The target was cingulin from Streptococcus, possibly a single domain of it.

Target sequence: MESDVIWERIRKREQELFDLEDDYNQEKNKIEARQEDLEQRQNALKLLIEREQEEMRCFLSRHSLDYDAALSFFQELDQLQEESFYQYRQEMDQLFQQEERLSQQYRTDLYRLEDTISQLRRDYSNGLE

Starting minibinder sequence: MDIKKEAEAVTDFRDALEKAFIEKKKDDDDDDDDDDPLDFFQIAQAILIDAFRDLIRKFFKKE

Structure prediction before any mutation:
């Protein structure tokens, strides 16, 4: 095999190595952006529920109403907070698993491509001699 | 989805309900059982809880 052909194969594989890293980083960034968005949504929801519970306590005080007038309101909001946290954890766990699978695939592809490049560089060196 | 815009919608809804409760309390000074402000208050609570359920669905909607 002529040295020019081997050299062109090396260059092609090196470009694939850059493309592989770029593709991995793009997908990793998408996953992490979704994790950050979910975290922000869960935090905002938690703060909003806590604010509405505080506003209800203030309302009861302003109008001289007993806490029992809003008992189910407090219980329902506590339950909704628990439900939203459970949903948040499930979505985050799925994203963590997705990122782990992506990382494992990237490492496998990288190892294979580096081996191919190493073999081509040995062949190139042998052809020059 | 705009998290701040959805939270503002809940705040606006709560403010409107409190305003209506105050107006209902004024009308019920004559001790009329059919228009008890406390009954309106219970309905308003349920409506606000439903708004939170809808908000949670929007926050975790898969799209």
């Amino acid at each position: 095999m002529e040295s020019d052909v081997i050299w062109e194969r090396i260059r092609k594989r090196e470009q694939e190595l850059f493309d592989l890293e770029d593709d991995y980083n793009q997908e990793k960034n998408k996953i992490e952006a979704r994790q950050e968005d979910l975290e922000q949504r869960q935090n905002a929801l938690k703060l909003l529920i806590e604010r509405e519970q505080e506003e209800m306590r203030c309302f009861l005080s302003r109008h001289s109403l007993d806490y029992d007038a809003a008992l189910s309101f407090f219980q329902e909001l506590d339950q909704l907070q628990e439900e939203s946290f459970y949903q948040y954890r499930q979505e985050m766990d799925q994203l963590f698993q997705q990122e782990e699978r992506l990382s494992q695939q990237y490492r496998t592809d990288l190892y294979r491509l580096e081996d191919t490049i190493s073999q081509l560089r040995r062949d190139y060196s042998n052809g020059l001699e | 989805m705009d998290i701040k815009k959805e939270a503002e919608a809940v705040t606006d809804f709560r403010d409107a309900l409190e305003k209506a409760f105050i107006e209902k309390k004024k009308d019920d000074d004559d001790d009329d059982d059919d228009d008890d402000p406390l009954d309106f208050f219970q309905i308003a609570q349920a409506i606000l809880i439903d708004a939170f359920r809808d908000l949670i669905r929007k926050f975790f909607k898969k799209e």

All structures and binding outcomes described here were predicted by computation rather than measured.

Step 1 introduced Glu18→Gln + Phe52→Ala + Arg53→Ile into the starting binder and was predicted to be severely damaging, so the start remained the reference, the best design so far on which each step was built. The variant could not be placed reliably. In the reference, binder Phe52 lay against target Leu48, Ile49, Glu52 and Leu77, while binder Glu18 and Arg53 formed salt bridges with target Arg62 and Glu76, respectively. Lost nonpolar bulk, lost charge pairing or both may have been responsible.

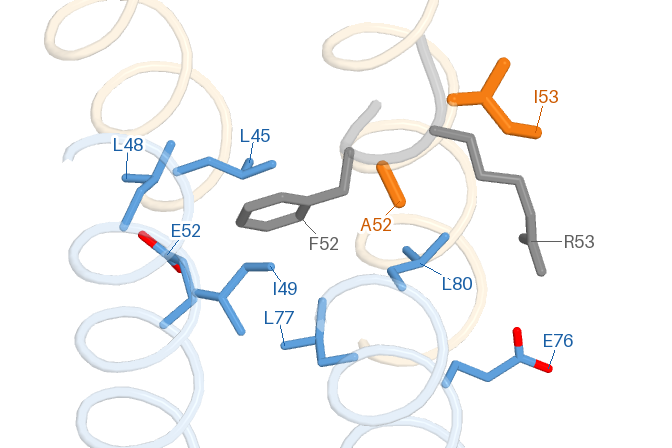
Phe52→Ala and Arg53→Ile are overlaid on the reference pose, with old side chains gray, new ones orange and target residues, including Leu48, Glu76 and Leu77, blue. Throughout, dashed lines are the polar contacts of just the one model drawn; the discussion ignores those that don't recur across predictions.

In step 2, Phe52→Tyr + Phe60→Ile was predicted to be very harmful. No dependable binding geometry emerged. Binder Phe60, late in helix 2, had rested on target Leu38, Ser84, Gln87 and Tyr88. Isoleucine may have covered that patch poorly, while tyrosine brought a hydroxyl into the largely nonpolar surroundings of position 52.

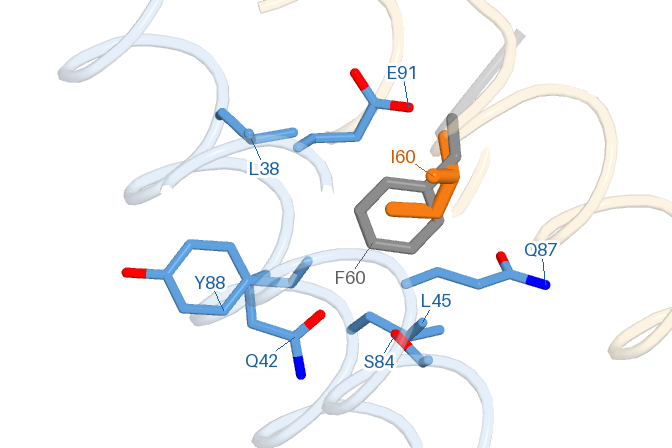
Phe60→Ile is shown with target Leu38, Ser84, Gln87 and Tyr88.

The step 3 variant, Glu18→Asp + Phe52→Tyr + Ile56→Leu, was predicted to bind more weakly. Binder Asp18 kept the salt bridge to target Arg62 and added a hydrogen bond to His63. Binder Tyr52 hydrogen-bonded to target Glu52 but left Ile49, and binder Leu56 retained target Ser84 while losing Leu45 and Leu80. The new polar contacts apparently did not compensate for poorer nonpolar packing.

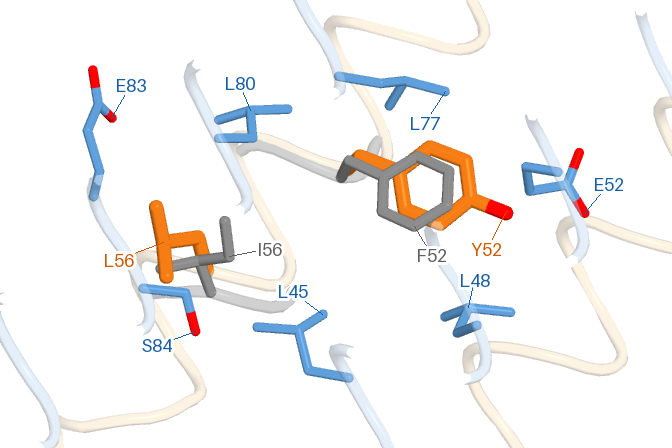
Phe52→Tyr and Ile56→Leu appear beside target Leu45, Glu52, Leu80 and Ser84.

Step 4, Glu6→Met + Phe52→Ile + Ile56→Val, was predicted to be advantageous and became the reference. Binder Ile52 met target Glu52, Leu77 and Leu80, binder Val56 kept only target Leu45, and binder Leu55 now reached target Leu48. The smaller, β-branched side chains may have let helix 2 settle more comfortably. Binder Met6 made no persistent contact, although its contribution could not be separated from theirs.

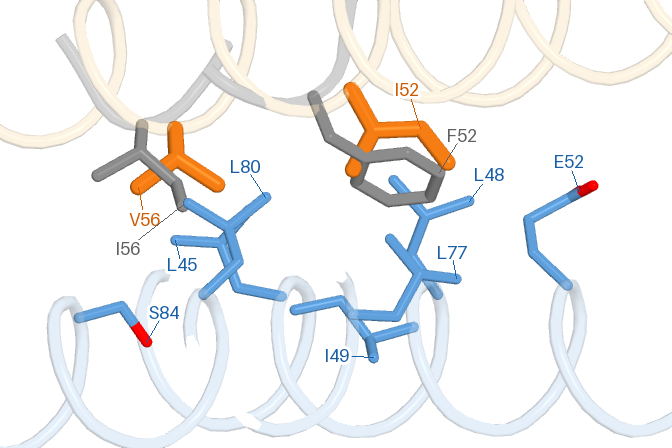
Phe52→Ile and Ile56→Val are drawn with target Leu45, Glu52, Leu77 and Leu80.

With Ile3→Lys + Asp39→Asn + Phe41→Asn in step 5, the binder was predicted to bind far more weakly. Its placement became uncertain. Binder Phe41 had occupied a hydrophobic patch formed by target Met56, Phe59, Leu60, Leu65 and Ala69, a poor match for a small polar amide. Binder Ile3 had grazed target Arg41, where lysine risked repulsion, whereas binder Asp39 had no regular partner.

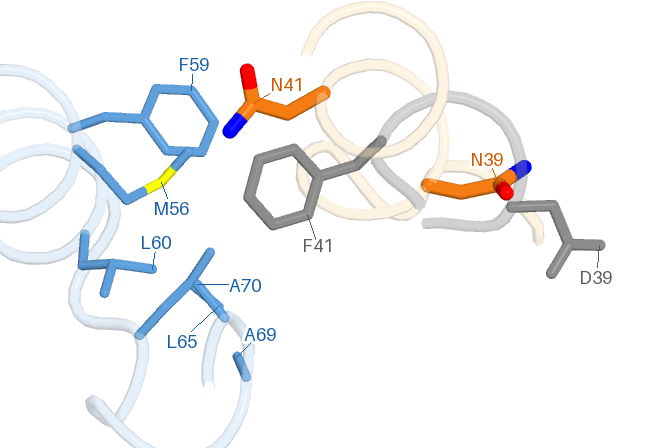
Phe41→Asn and Asp39→Asn are shown with target Met56, Phe59, Leu60, Leu65 and Ala69.

Step 6 combined Phe21→Asn + Leu48→Ala + Arg53→Met and was predicted to be highly damaging. The complex could not be modelled with confidence. The substitutions removed the binder's Phe21 ring from target Phe59 and His63, shortened the side chain facing target Phe73, and eliminated the charge paired with target Glu76. Their individual costs were unresolved.

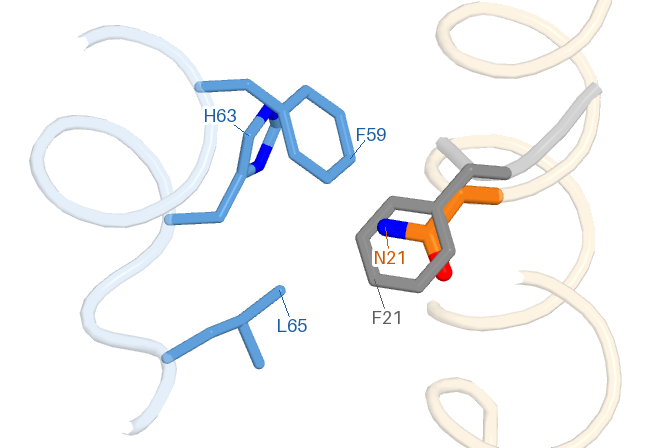
Phe21→Asn appears with target Phe59, His63 and Leu65.

In step 7, Val10→Arg + Glu18→Leu + Phe60→Gln was predicted to be severely harmful. Again no reliable arrangement was found. Binder Val10 had sat against target Leu48 and Glu52, possibly leaving too little room for arginine. Leucine could not reproduce the polar bonds from binder Glu18 to target Arg62 and His63, and glutamine offered no aromatic surface to target Leu38 and Tyr88.

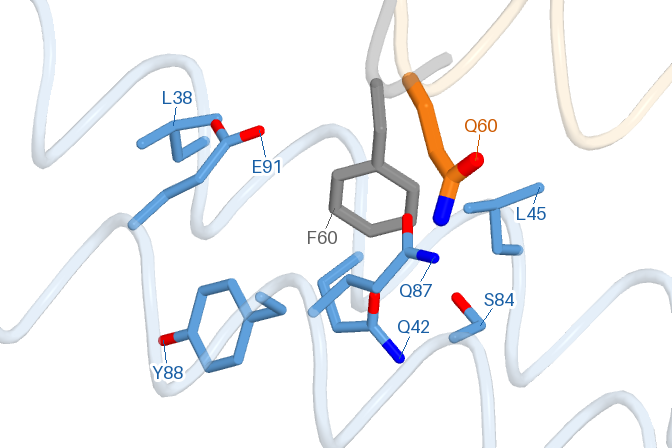
Phe60→Gln is drawn among target Leu38, Ser84, Gln87 and Tyr88.

Ile43→Ser + Lys62→Glu, in step 8, was predicted to be tolerated, with essentially no change, and was not carried forward. Binder position 43 had no lasting target contact with either side chain. Binder Lys62 had only brushed target Arg34, Glu91 and Gln94, and glutamate found no stable partner, so there seemed to be little to lose.

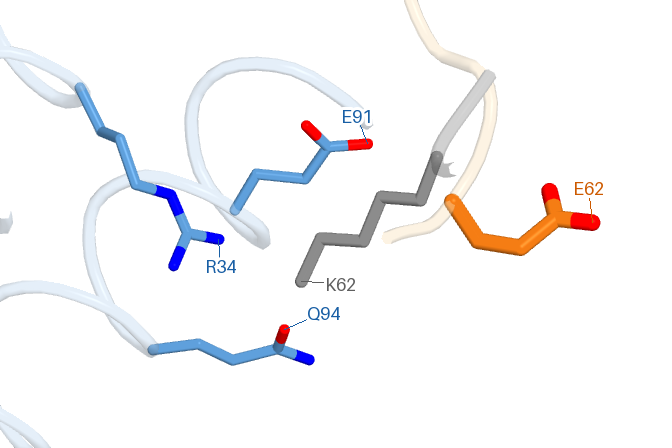
Lys62→Glu is shown with target Arg34, Glu91 and Gln94.

Step 9 made Phe41→Trp + Phe59→Gly + Phe60→Asn, which was predicted to be damaging. Despite its size, binder Trp41 kept only target Met56 and Phe59, losing Leu60, Leu65 and Ala69. Binder Gly59 scarcely reached target Arg41 and Leu45, which the phenylalanine had covered. Binder Asn60 hydrogen-bonded to target Ser84 but gave up Leu38, Gln87 and Tyr88. Packing thus thinned at both ends of helix 2.

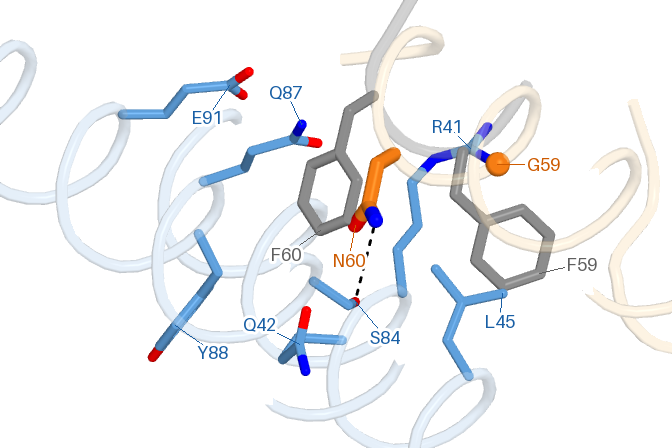
Phe60→Asn and Phe59→Gly appear with target Arg41, Leu45, Ser84 and Tyr88.

The step 10 variant, Ile49→Lys + Leu55→Met, was predicted to bind more weakly. Binder Lys49 contacted target Phe73 and Glu76, as isoleucine had, but formed no salt bridge, and binder Met55 lost the contact with target Leu48. Partly burying an unpaired charge, or giving up the leucine packing, could account for the result.

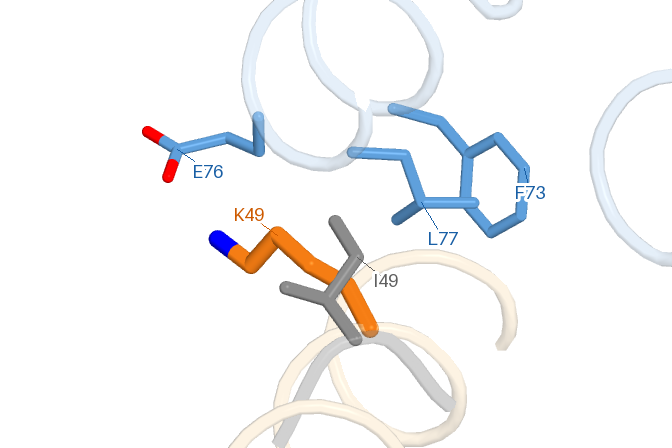
Ile49→Lys is drawn beside target Phe73, Glu76 and Leu77.

In step 11, Lys25→Tyr + Val56→Tyr + Lys58→Asp was predicted to be harmful. Binder Tyr56 reached target Leu80 and Ser84 as well as Leu45, but binder Leu55 parted from target Leu48, and binder Glu18 lost its hydrogen bond to target His63. The binder's Tyr25 and Asp58 made little or no contact. The large ring at position 56 may have gained its packing by displacing other parts of the interface.

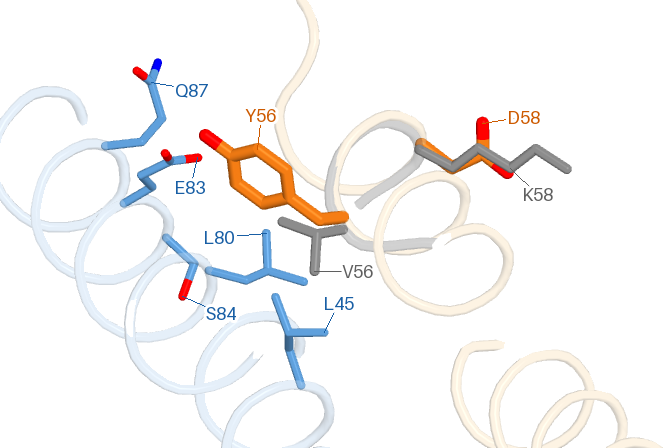
Val56→Tyr and Lys58→Asp are shown with target Leu45, Leu80 and Ser84.

With Asp15→Lys + Phe59→Ala in step 12, the binder was predicted to bind more tightly and became the reference. Binder Ala59 kept the backbone hydrogen bond to target Arg41 without the ring's packing. Binder Met1, Ile3 and Ala7 gained contacts with target Arg41, Leu45 and Leu48, respectively, although the salt bridge to target Arg62 disappeared. Removing the ring may have made room for the start of helix 1. Binder Lys15 had no consistent partner, but an effect of the charge reversal was not excluded.

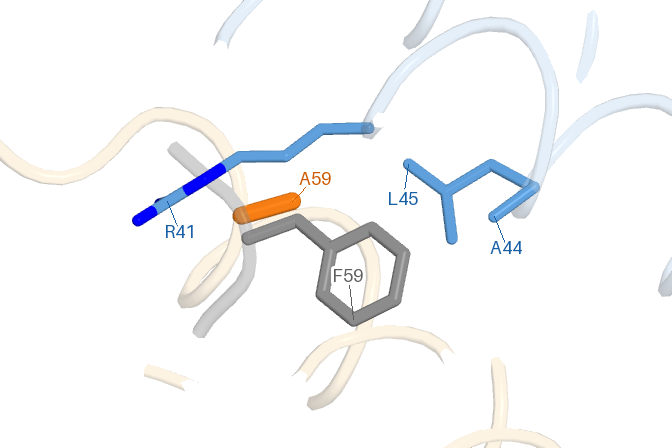
Phe59→Ala appears next to target Arg41, Ala44 and Leu45.

Step 13, Ile3→Lys + Asp39→Asn + Lys62→Glu, was predicted to be strongly damaging. Binder Ile3 had nestled against target Arg41, Ala44 and Leu45; lysine instead placed a positive charge near that arginine, and binder Met1 lost contact with it. Binder Asn39 did not engage the target. A new salt bridge between binder Glu62 and target Arg34 seemed insufficient to offset the disruption.

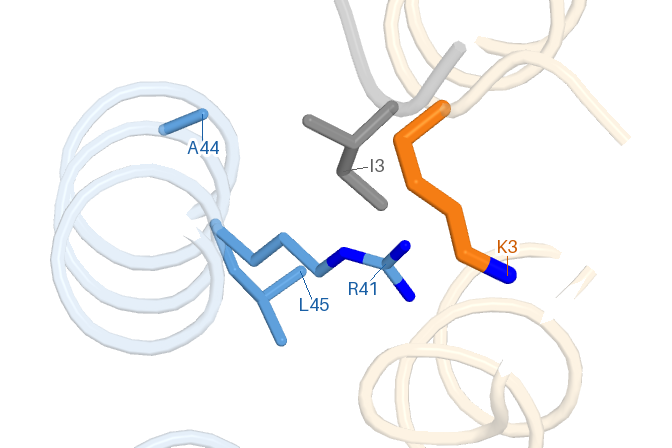
Ile3→Lys is drawn with target Arg41, Ala44 and Leu45.

In step 14, Pro37→Leu + Ala44→Leu + Lys62→Glu was predicted to be helpful, and the variant was adopted as the reference. Binder Glu62 and Glu63 made backbone hydrogen bonds to target Arg41, replacing the latter glutamate's salt bridge, and binder Arg57 paired with target Glu83. Neither new leucine touched the target consistently. They may have stabilized helix 2 or the binder's core, but no single substitution could be credited.

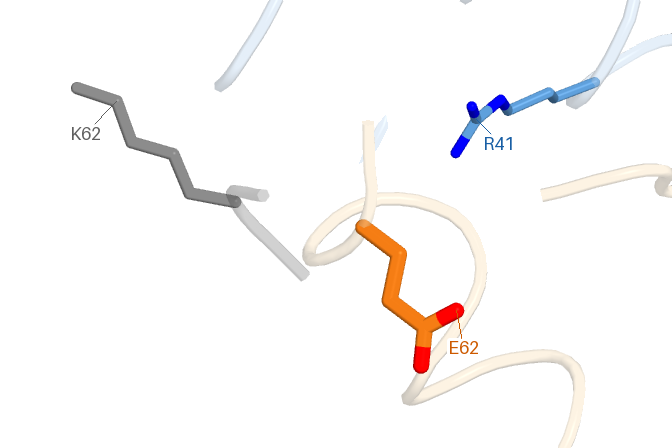
Lys62→Glu is shown with target Arg41, the previous binder superimposed on the new pose.

Ile3→Lys + Leu17→Lys + Asp36→Ala, in step 15, was predicted to be very harmful. Binder Lys3 exchanged the isoleucine's packing for a hydrogen bond to target Gln40. Binder Lys17 formed salt bridges with target Glu52 and Glu55, but binder Arg14 lost its own to target Glu52. Binder Ala36 had no stable contact. The lysines appeared to rearrange helix 1 at the expense of established interactions.

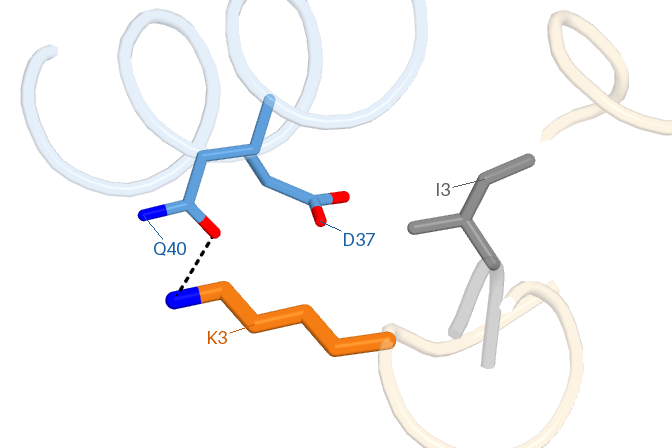
Ile3→Lys appears with target Asp37 and Gln40, the previous binder overlaid on the new pose.

The step 16 variant, Leu17→Lys + Lys19→Glu + Leu48→Ala, was predicted to bind much more weakly. Binder Ala48 only skimmed target Phe73, and the salt bridges from binder Arg14 and Arg57 to target Glu55 and Glu83 were lost. Binder positions 17 and 19 had no regular target contact before or after, so direct contacts explained the size of the effect poorly. Lysine at 17 may have disturbed packing between the binder's helices.

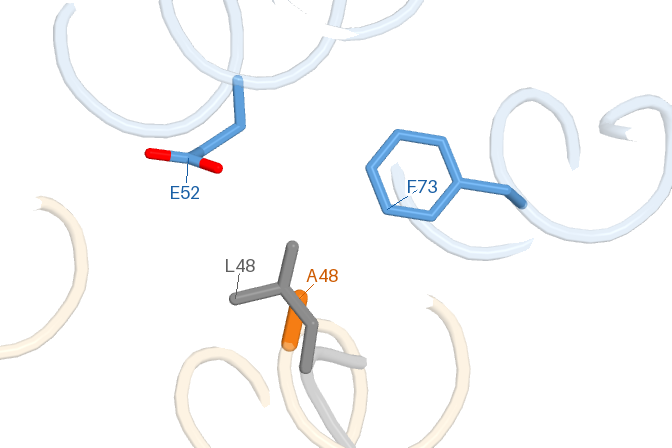
Leu48→Ala is drawn beside target Glu52 and Phe73.

Step 17 introduced Glu18→Gln + Gln45→Met + Leu48→Ala and was predicted to be harmless but no real improvement, leaving the reference unchanged. Binder Gln18 stayed on target Phe59 without holding a negative charge near Glu55. Binder Met45 retained target Met56 and Phe73 but lost Ala70 and the hydrogen bond to the Ala69 backbone. Binder Ala48 lost touch with target Phe73. Either gains and losses balanced, or the leucine mattered little, which would implicate the accompanying substitutions in steps 6 and 16.

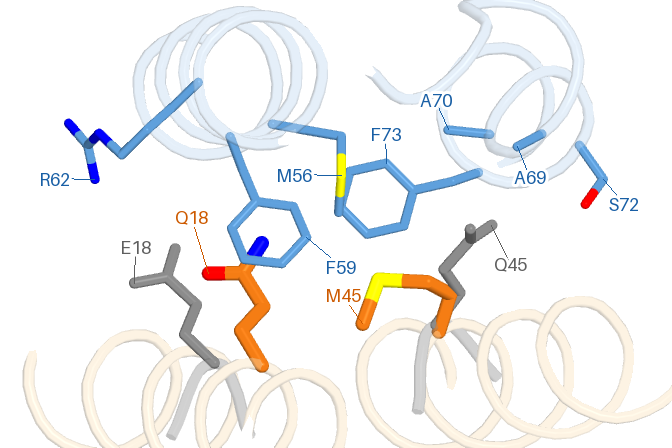
Gln45→Met and Glu18→Gln are shown with target Met56, Phe59, Ala69 and Phe73.

In step 18, Arg14→Gln + Glu18→Pro + Gln42→Val was predicted to be severely damaging. Binder Gln14 still lay against target Glu52 and Glu55 but could not form the arginine's salt bridges, and binder Val42 lost the hydrogen bond to the target Ala69 backbone. Binder Pro18 remained on target Phe59, yet proline lacks a backbone amide hydrogen and may have distorted helix 1.

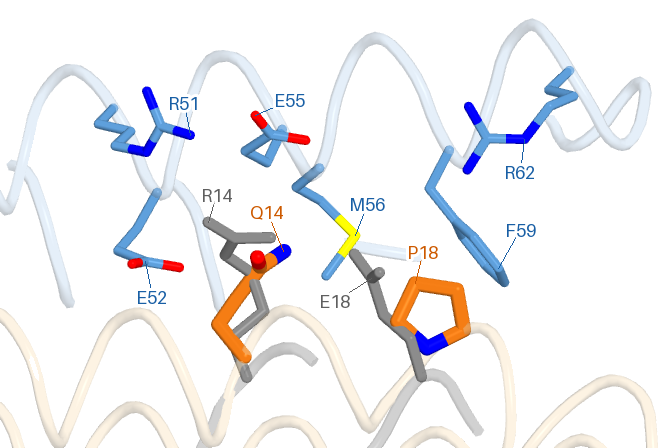
Arg14→Gln and Glu18→Pro appear with target Glu52, Glu55 and Phe59.

The best design overall came from step 14 and was predicted to bind far more tightly than the start. It carried Glu6→Met + Asp15→Lys + Pro37→Leu + Ala44→Leu + Phe52→Ile + Ile56→Val + Phe59→Ala + Lys62→Glu.

Final sequence: MDIKKMAEAVTDFRKALEKAFIEKKKDDDDDDDDDDLLDFFQILQAILIDAIRDLVRKAFKEE

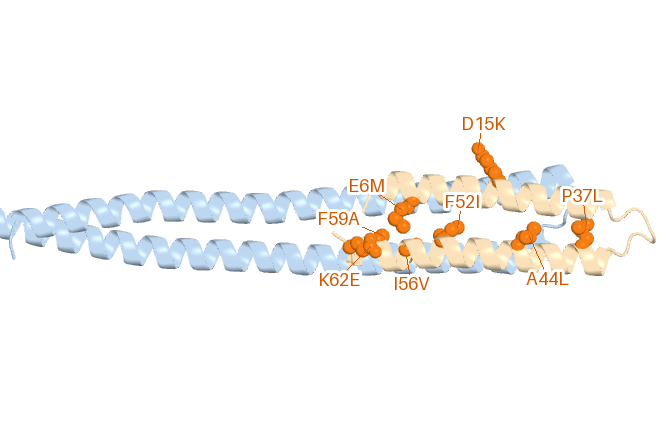
The whole final complex is shown with the target pale blue, the binder pale orange and side chains differing from the start as orange spheres.

Because substitutions came in groups, the preferences at individual positions were inferred. The predictions favored a long nonpolar binder face with phenylalanines near both ends: Phe41 on the target patch around Met56, Phe59 and Leu60, Phe21 by target Phe59 and His63, and Phe60 by target Leu38 and Tyr88. Between these, they favored aliphatic binder residues, with Ile3 at target Arg41 and Leu45, Val10 at target Leu48, and Ile49 at target Phe73. Compact Ile52, Val56 and Ala59, alongside Leu55, suited the binder surface facing target Leu45, Leu77, Leu80 and Ser84.

The favored polar contacts were binder Arg14 with target Glu52 and Glu55, binder Arg53 and Arg57 with target Glu76 and Glu83, binder Gln42 with the target Ala69 backbone, and the binder's C-terminal backbone with target Arg41. The predictions disfavored binders with lysine at positions 3, 17 or 49, tyrosine at 52 or 56, alanine at 52, proline within helix 1, or replacements for the phenylalanines at 21, 41 and 60. Added hydrogen bonds and salt bridges generally did not rescue designs that had lost nonpolar packing.